An antibody Fv against a Flavobacterium helix-turn-helix protein

The surface that the antibody covered ran across several helices and their adjoining loops on a helix-turn-helix domain-containing protein from Flavobacterium. It combined a small nonpolar patch with charged side chains and exposed backbone. The binding outcomes described here were all computed from models of the complex, and neither they nor the structures were measured.

Target sequence: MIRLIIYDYKNFTEKHSVKLIYTVDKEYLSKFGKHLKKMREGKNMSQEELANLAEVSLPQITRIERGIINPTICTIKSLSIGLGVEMSYMFSFDNE

Starting Fv: VH: QVQLQQSRAELARPGASVKMSCKASGYTFTDHFIQWVKQRPGQALEWIGYILPRNGKTKNNQKFKDKATLTADKSSSTAYMQLSSLTSDDSAVYYCARNANGFDYWGQGTTLTVSS VL: DIVLTQSPAILSVTPGDSVSLSCRASQSISKNLHWYQQRSHESPRLLITYASTLASGIPSRFSGNGSGTDFTLNINSVETEDFGMYFCQQWSGSTVTFGGGTKLEIK

Predicted starting complex, target first:
Amino acid sequence: MIRLIIYDYKNFTEKHSVKLIYTVDKEYLSKFGKHLKKMREGKNMSQEELANLAEVSLPQITRIERGIINPTICTIKSLSIGLGVEMSYMFSFDNE
Amino acid sequence: QVQLQQSRAELARPGASVKMSCKASGYTFTDHFIQWVKQRPGQALEWIGYILPRNGKTKNNQKFKDKATLTADKSSSTAYMQLSSLTSDDSAVYYCARNANGFDYWGQGTTLTVSS
Amino acid sequence: DIVLTQSPAILSVTPGDSVSLSCRASQSISKNLHWYQQRSHESPRLLITYASTLASGIPSRFSGNGSGTDFTLNINSVETEDFGMYFCQQWSGSTVTFGGGTKLEIK
Repeated sequence: MIRLIIYDYKNFTEKHSVKLIYTVDKEYLSKFGKHLKKMREGKNMSQEELANLAEVSLPQITRIERGIINPTICTIKSLSIGLGVEMSYMFSFDNE
Repeated sequence: QVQLQQSRAELARPGASVKMSCKASGYTFTDHFIQWVKQRPGQALEWIGYILPRNGKTKNNQKFKDKATLTADKSSSTAYMQLSSLTSDDSAVYYCARNANGFDYWGQGTTLTVSS
Repeated sequence: DIVLTQSPAILSVTPGDSVSLSCRASQSISKNLHWYQQRSHESPRLLITYASTLASGIPSRFSGNGSGTDFTLNINSVETEDFGMYFCQQWSGSTVTFGGGTKLEIK
């Protein structure tokens, strides 16, 4: 998984003569996605309801919950507003 | 300091409407739901509905669907609740609260008395 | 709507006693349960968020536990300032409900 992402960035940086180290933590993205789903389902809120409240697209929410994409901090902030929770609670899965 | 300042007590006749306010300060008004709660004397808390000031989206308890109208003015950081077709059952204290991790800040309450 | 049932309705105690207040949800709400205190003629005050996290400025004699449907608020060594009403609260499907309350009164 990490090697595929590194490969993609290496192809980009070889074209531009720039060396970059990419870090993608698939396990962390999965934990965040499960936590987002848990928070949303804990309020009996559909993905569509969260999308409307947060003003984040439905496909983006689906991909975040599956751990497929790395959401920006601003996207996470929008989700926290739509869920009615503080940003610190968006990461409460780390307090285990 | 987060504060929610509610408008003064209201006295109204049956059949009238009243609009009460909840002015927020000390935080980014558009980042949090404002929740509205009714409490009759000696009774439990009853949820009326919420508004998300960011986009004006609301949801009411079905019991209050035709009773309460929730609005917000982002420029003044003020949420409003209008109660229509008043009856004596509407006599209560009405609270606004900020929603974060729970209802962490509450207004002081607005007392509404409906009498003929 | 999710119904929250609080028990007992009235709890009479002497300062220094330790007590537990119950809140039961009609269906699972995970840890999305909050506790409030309301003293006479005052606005409610948040005590516990997400079943077990103590709110800012709340004394450590308060604690909460539970998940799913059964939740408990604990007050270790009740002080005279603790008498009043206690409410649990949740939301589900964008709706919010409160429990009926428990009155903590001096024996």

Numbering is sequential along each chain and follows no antibody scheme. Antibody residues are marked VH or VL, as are the swaps, and all other residues belong to the target.

In the starting design, VH CDR-H1 and CDR-H2 covered the patch around Leu53, Ile81 and Gly82, reaching Glu55 and Lys77 at its edges. CDR-H3 lay along the loop from Gly84 to Glu86, while VL met Gly42, Lys43, Asn44 and Tyr89. Each variant was built on the best design so far, the incumbent, and compared with it.

VH Leu52Val + Arg54Gln scored far below the starting design. VH Leu52 had rested against Leu53 and Ile81. VH Arg54 had formed a salt bridge with Glu55, hydrogen-bonded to Ser78 and the Ala54 backbone, and leaned on Ser78 and Ile81. Valine has less reach than leucine, and glutamine lacks arginine's charge. The model could not place the variant reliably, and neither swap could be blamed alone.

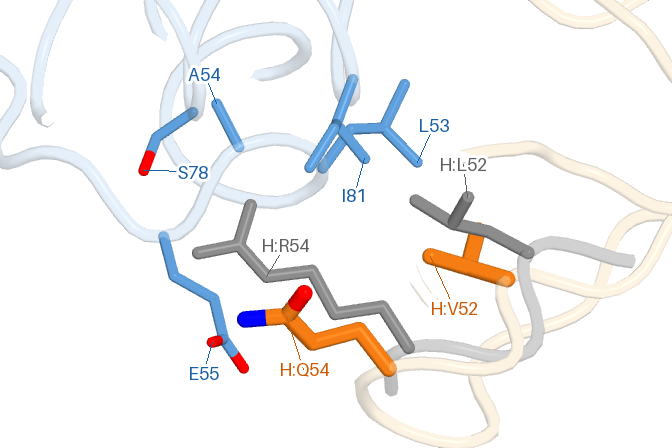
VH Leu52Val + Arg54Gln near Leu53, Glu55, Ser78 and Ile81, with old side chains gray, new ones orange and target residues blue. Only one of the repeated predictions is pictured each time, with dashes for its possible hydrogen bonds; only those that persist from model to model count as bonds in the text.

VH Leu52Glu + Arg54Ala was much less likely to bind, by the model. Again no dependable pose emerged. The pair put a charge where leucine had met nonpolar Leu53 and Ile81 and removed the side chain that had reached Glu55, either of which could have been costly.

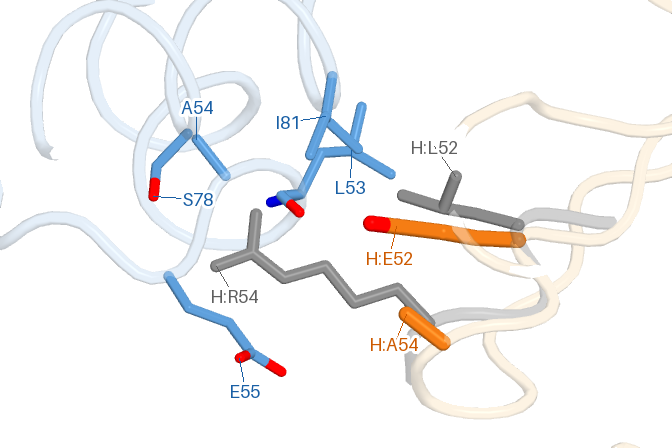
VH Leu52Glu + Arg54Ala, laid onto the earlier design's pose, beside Leu53, Glu55 and Ile81.

VH Asp31Glu + VL Asn32His scored level with the incumbent, which stayed in place. The longer acid at VH 31 kept both the salt bridge to Lys77 and the contact with Ile81. VL Asn32 had hydrogen-bonded to the Gly42 backbone, whereas histidine only brushed Met39, Gly42, Lys43 and Tyr89. The salt bridge from VH Arg98 to Glu86 also disappeared, at no evident net cost.

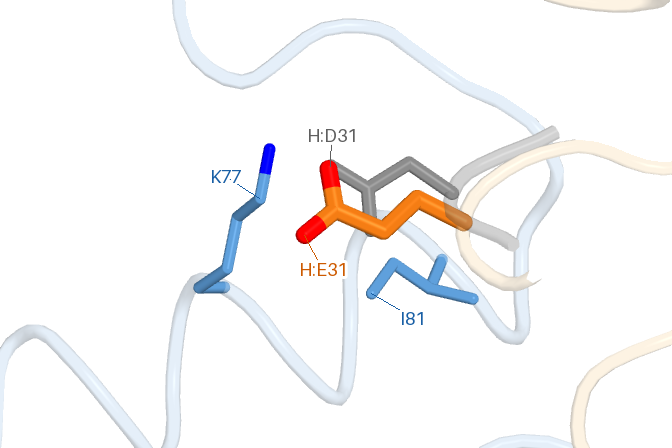
VH Asp31Glu beside Lys77 and Ile81.

VH Phe33Tyr + VL Ser92Gln was predicted to be harmless but brought no gain, and was not kept. VH Phe33 had lain across Leu53, Gly82 and Gly84. Tyrosine stayed on the glycines and hydrogen-bonded to the Gly82 backbone, but left Leu53. At VL 92, a hydrogen bond to Asn44 gave way to contact with Gly42, and VH Arg98 again lost its salt bridge. The gains and losses may have balanced.

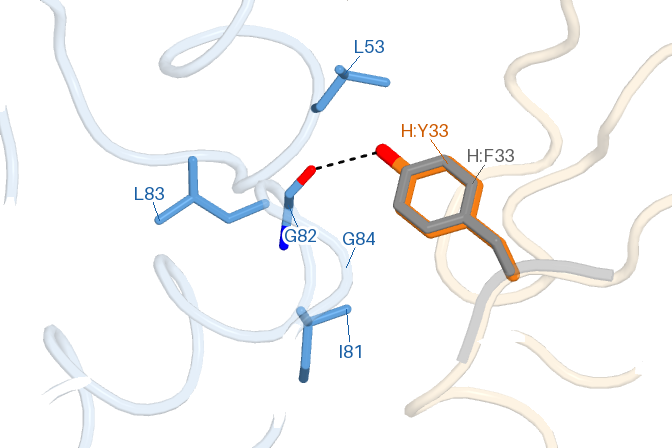
VH Phe33Tyr with Leu53, Gly82 and Gly84.

VH Phe33Leu scored below the incumbent. In place of the ring's contact with Leu53, Gly82 and Gly84, leucine only grazed Leu53, Ile81 and Gly84, and VH Arg54 came away from Ser78 and Ile81. Glycines leave their backbone exposed, and a flat ring probably covered that surface better than a branched side chain could.

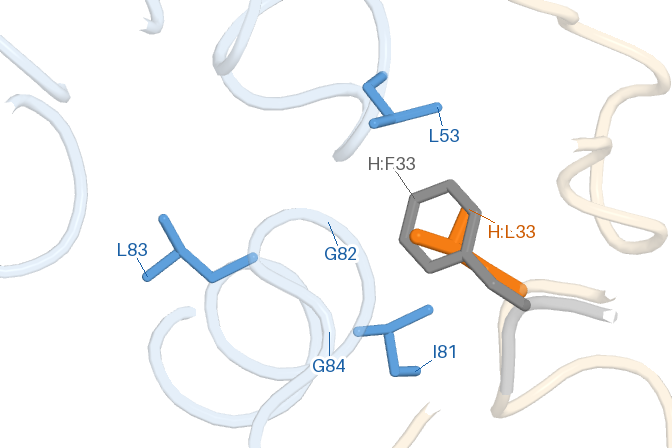
VH Phe33Leu near Leu53, Ile81, Gly82 and Gly84.

VH Asp104Ala made no appreciable difference to predicted binding and was set aside. The aspartate had sat close to the similarly charged Glu86, while alanine had no lasting contact with the target. Removing a repulsion might have been expected to help, so this one was perhaps weak.

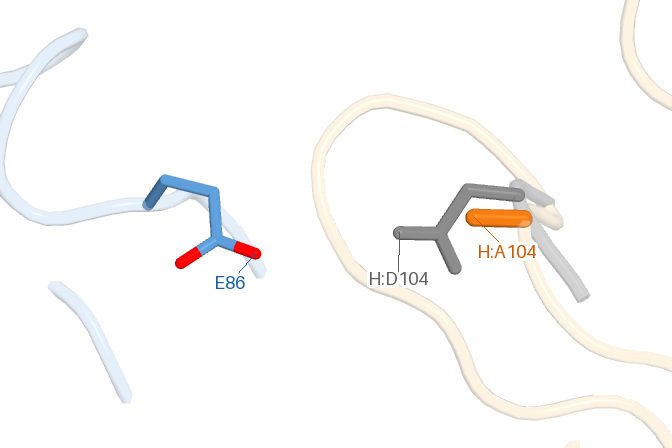
VH Asp104Ala and Glu86.

With VH Ala100Ile, the Fv was about as likely to bind as before, by the model, and the incumbent stood. Alanine had touched Glu86, and isoleucine reached Val85 as well. VH Asn101 gained a backbone hydrogen bond with Gly84, but VH Asn99 lost its bond to that residue, VH Arg98 lost Glu86, and VH Arg54 no longer leaned on Ser78. The added bulk seemed to trade some contacts for others.

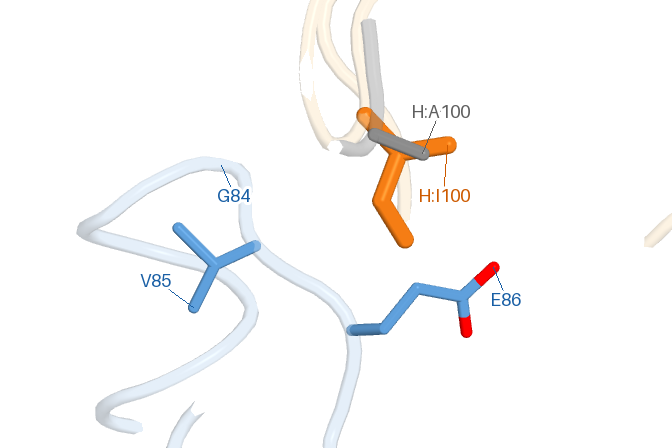
VH Ala100Ile beside Gly84, Val85 and Glu86.

VH Asn99Leu was predicted to be helpful, and this variant became the incumbent. Asparagine had hydrogen-bonded to the Gly84 backbone, whereas leucine simply lay against that residue. A polar group must shed water to enter an interface, and its hydrogen bond does not always repay the cost. Nonpolar cover may have been the better bargain here.

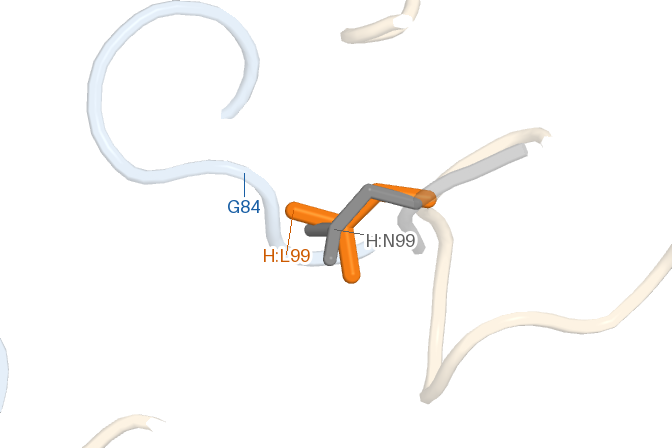
VH Asn99Leu next to Gly84.

VH Asp31Thr + Asn101Arg scored far below the new incumbent. Threonine at VH 31 kept the contact with Ile81 but gave up the salt bridge to Lys77. VH Asn101 had fitted against Glu86 and hydrogen-bonded to its backbone, while arginine merely skimmed Tyr89 and formed no salt bridge with the nearby acid. Both positions lost a polar link, so the damage could not be apportioned.

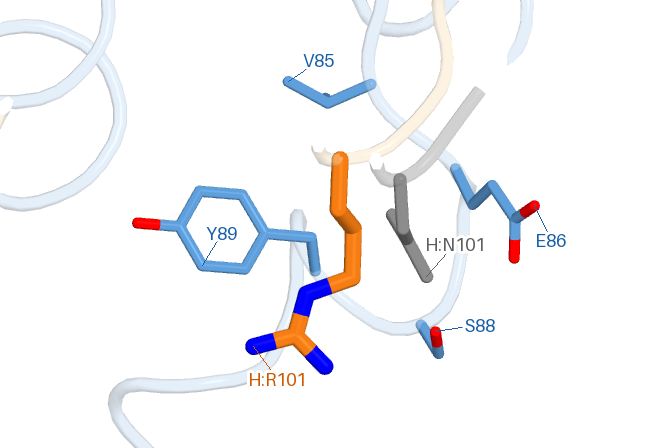
VH Asn101Arg near Val85, Glu86, Ser88 and Tyr89.

VH Gly56Asp + VL Ser92Ala was more likely to bind, by the model, and both swaps were carried forward. Neither glycine nor aspartate at VH 56 held a contact with the target. VL Ser92 by then only brushed Gly42, Lys43 and Asn44, as did the alanine. VH Asn55 did gain a hydrogen bond to the Asn52 backbone, perhaps through a shift in CDR-H2, but the swapped residues' own contacts did not explain the improvement.

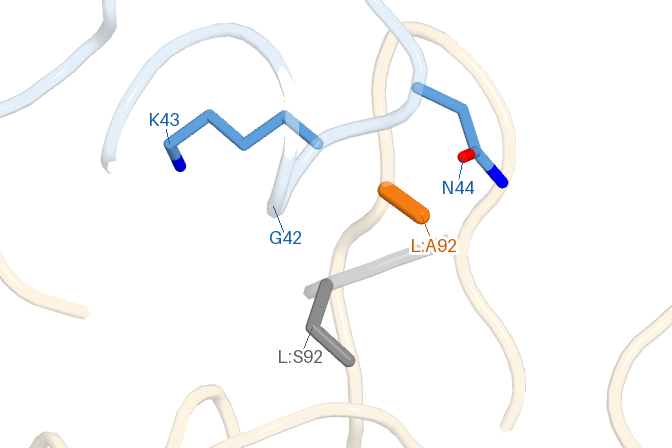
VL Ser92Ala beside Gly42, Lys43 and Asn44.

VH Phe33Leu, made on this incumbent, was predicted to be very harmful. The ring's hold on Leu53, Gly82 and Gly84 shrank to a glancing touch on Ile81. VH Arg54 left Ile81, VH Asn55 lost the Asn52 backbone, and VH Ala100 left Glu86. New contacts from VH Tyr50 to Leu53 and from VH Asn101 to Val85 did not compensate. The ring appeared to help seat the neighboring loops.

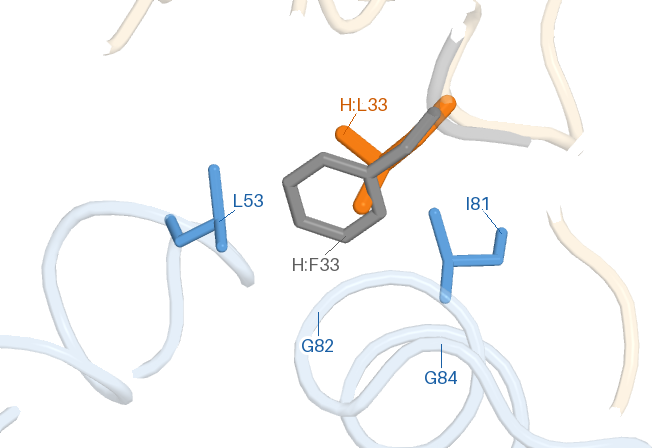
VH Phe33Leu with Leu53, Ile81, Gly82 and Gly84.

VH Arg54Gln + VL Ala92Asn scored far below the incumbent. Arginine had engaged Glu55, Ser78 and Ile81, but glutamine held none of them, and VH Asn55 lost its bonds to Asn52 and Glu55. The asparagine at VL 92 settled against Lys43, and VH Lys57 against Asn52. The pattern of losses pointed to VH 54, although the paired swap left that an inference.

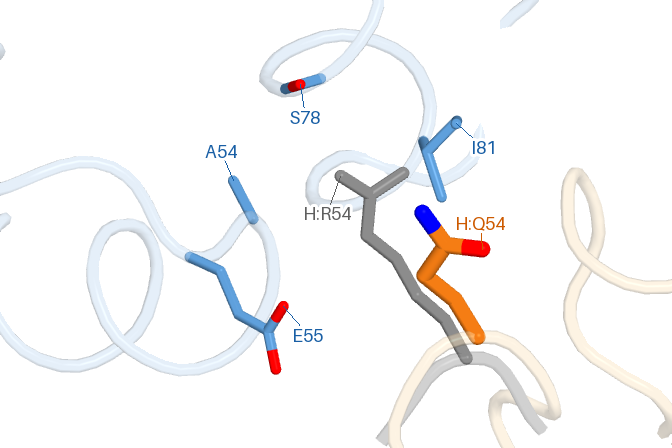
VH Arg54Gln near Glu55, Ser78 and Ile81.

VH Asn101Tyr left the Fv much less likely to bind, by the model. Tyrosine touched Glu86 and Tyr89 and hydrogen-bonded to Ser88, but the asparagine's bond to the Glu86 backbone was gone. VH Ala100 also parted from Glu86, and VH Asn55 from Asn52. Together with the arginine variant, this suggested that a large side chain could not reproduce asparagine's close fit to the backbone.

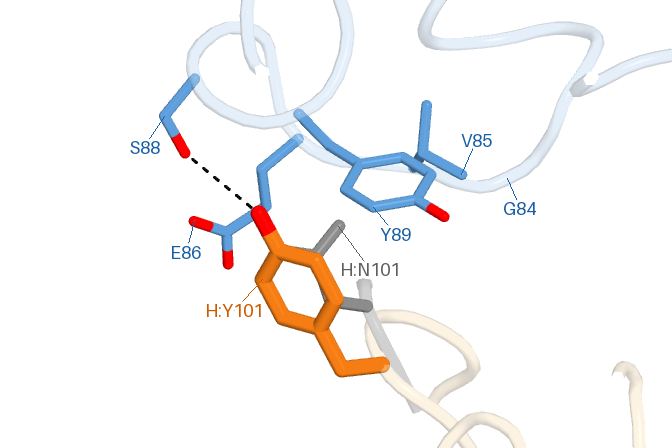
VH Asn101Tyr beside Glu86, Ser88 and Tyr89.

VL Asn32His, on its own, was predicted to be harmful. Asparagine had only a light touch on Gly42 in this incumbent, and histidine made firmer contact, yet VH Asn55 lost its hydrogen bond to Glu55. The local contacts did not account for the decline. The same swap had been tolerated earlier alongside VH Asp31Glu, so its effect may have depended on the background.

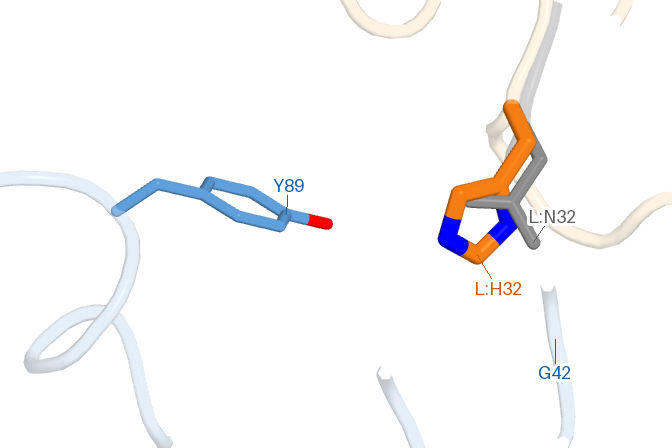
VL Asn32His near Gly42 and Tyr89.

VH Arg54Glu scored far below the incumbent. The arginine had paired with Glu55, hydrogen-bonded to Ser78 and lain on Ile81, while the variant yielded no trustworthy pose. An acid facing Glu55 would plausibly be repelled. Since the variants carrying neutral glutamine or alanine had also fared badly, the loss of arginine's reach and positive charge probably mattered too.

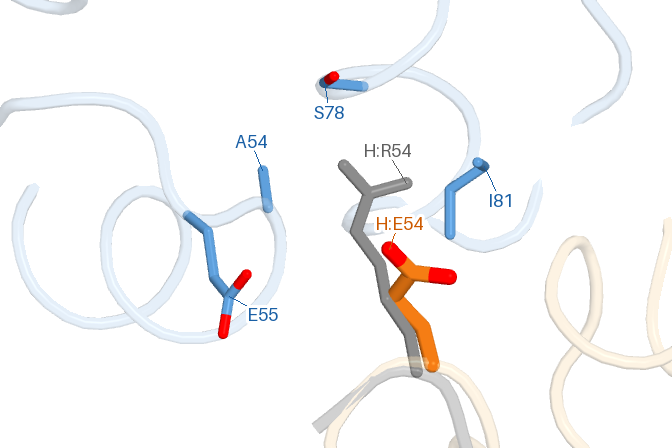
VH Arg54Glu with Glu55, Ser78 and Ile81.

VH His32Tyr was predicted to be harmless, with no benefit to justify keeping it. Histidine had scarcely reached Glu86, whereas tyrosine lay against it and donated a hydrogen bond. The contacts did not show why this closer engagement earned nothing.

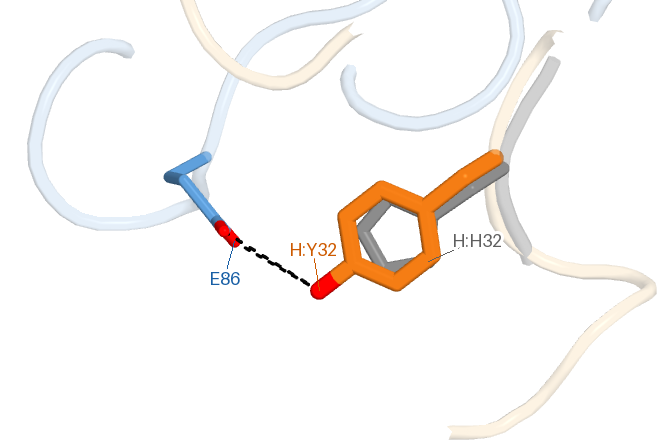
VH His32Tyr beside Glu86.

VH Ala100Asn scored above the incumbent and replaced it. Asparagine kept alanine's contact with Glu86 and added a hydrogen bond to it, while VH Asp104 no longer sat close to that acid. Because removing VH Asp104 and enlarging VH 100 to isoleucine had each changed little, a well-placed polar donor was the likelier source of the gain.

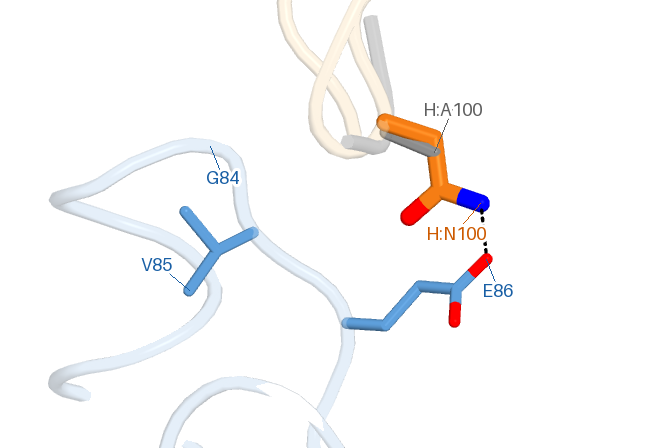
VH Ala100Asn near Gly84, Val85 and Glu86.

The best design overall carried VH Gly56Asp + Asn99Leu + Ala100Asn and VL Ser92Ala. It was far more likely to bind than the starting Fv, by the model, and its interface was predicted with confidence.

Final Fv: VH: QVQLQQSRAELARPGASVKMSCKASGYTFTDHFIQWVKQRPGQALEWIGYILPRNDKTKNNQKFKDKATLTADKSSSTAYMQLSSLTSDDSAVYYCARLNNGFDYWGQGTTLTVSS VL: DIVLTQSPAILSVTPGDSVSLSCRASQSISKNLHWYQQRSHESPRLLITYASTLASGIPSRFSGNGSGTDFTLNINSVETEDFGMYFCQQWAGSTVTFGGGTKLEIK

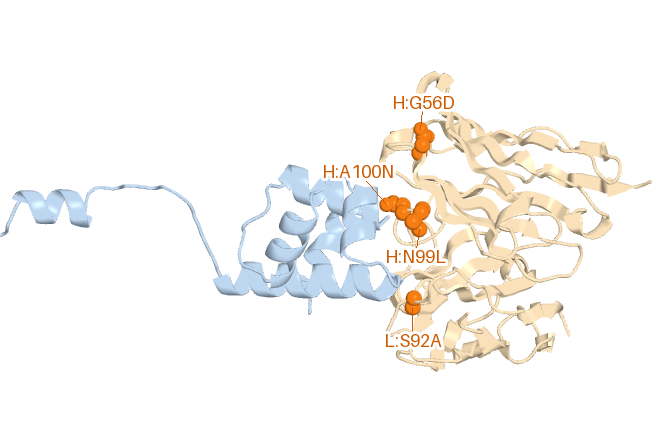
The whole final complex, with the target pale blue, the Fv pale orange and side chains that differ from the start as orange spheres.

On this target, the predictions favored an interface carried mainly by VH. The patch of Leu53, Ile81, Gly82 and Gly84 suited an aromatic ring at VH 33, with leucines at VH 52 and VH 99, though VH 52 was never varied alone. Arginine was favored at VH 54, even though it retained only its Ile81 contact in the final model, where VH Asn55 bonded to Glu55 and the backbone of Asn52 and Leu53. An acid at VH 31 paired with Lys77. The loop from Gly84 to Glu86 suited compact amides at VH 100 and VH 101, while VL Tyr50 and VL Trp91, never varied, covered Tyr89 and Lys43. The predictions argued against leucine at VH 33, replacement of VH Arg54, large side chains at VH 101 and, less consistently, histidine at VL 32. Extra contact alone did not reliably improve predicted binding, especially when it displaced an existing fit.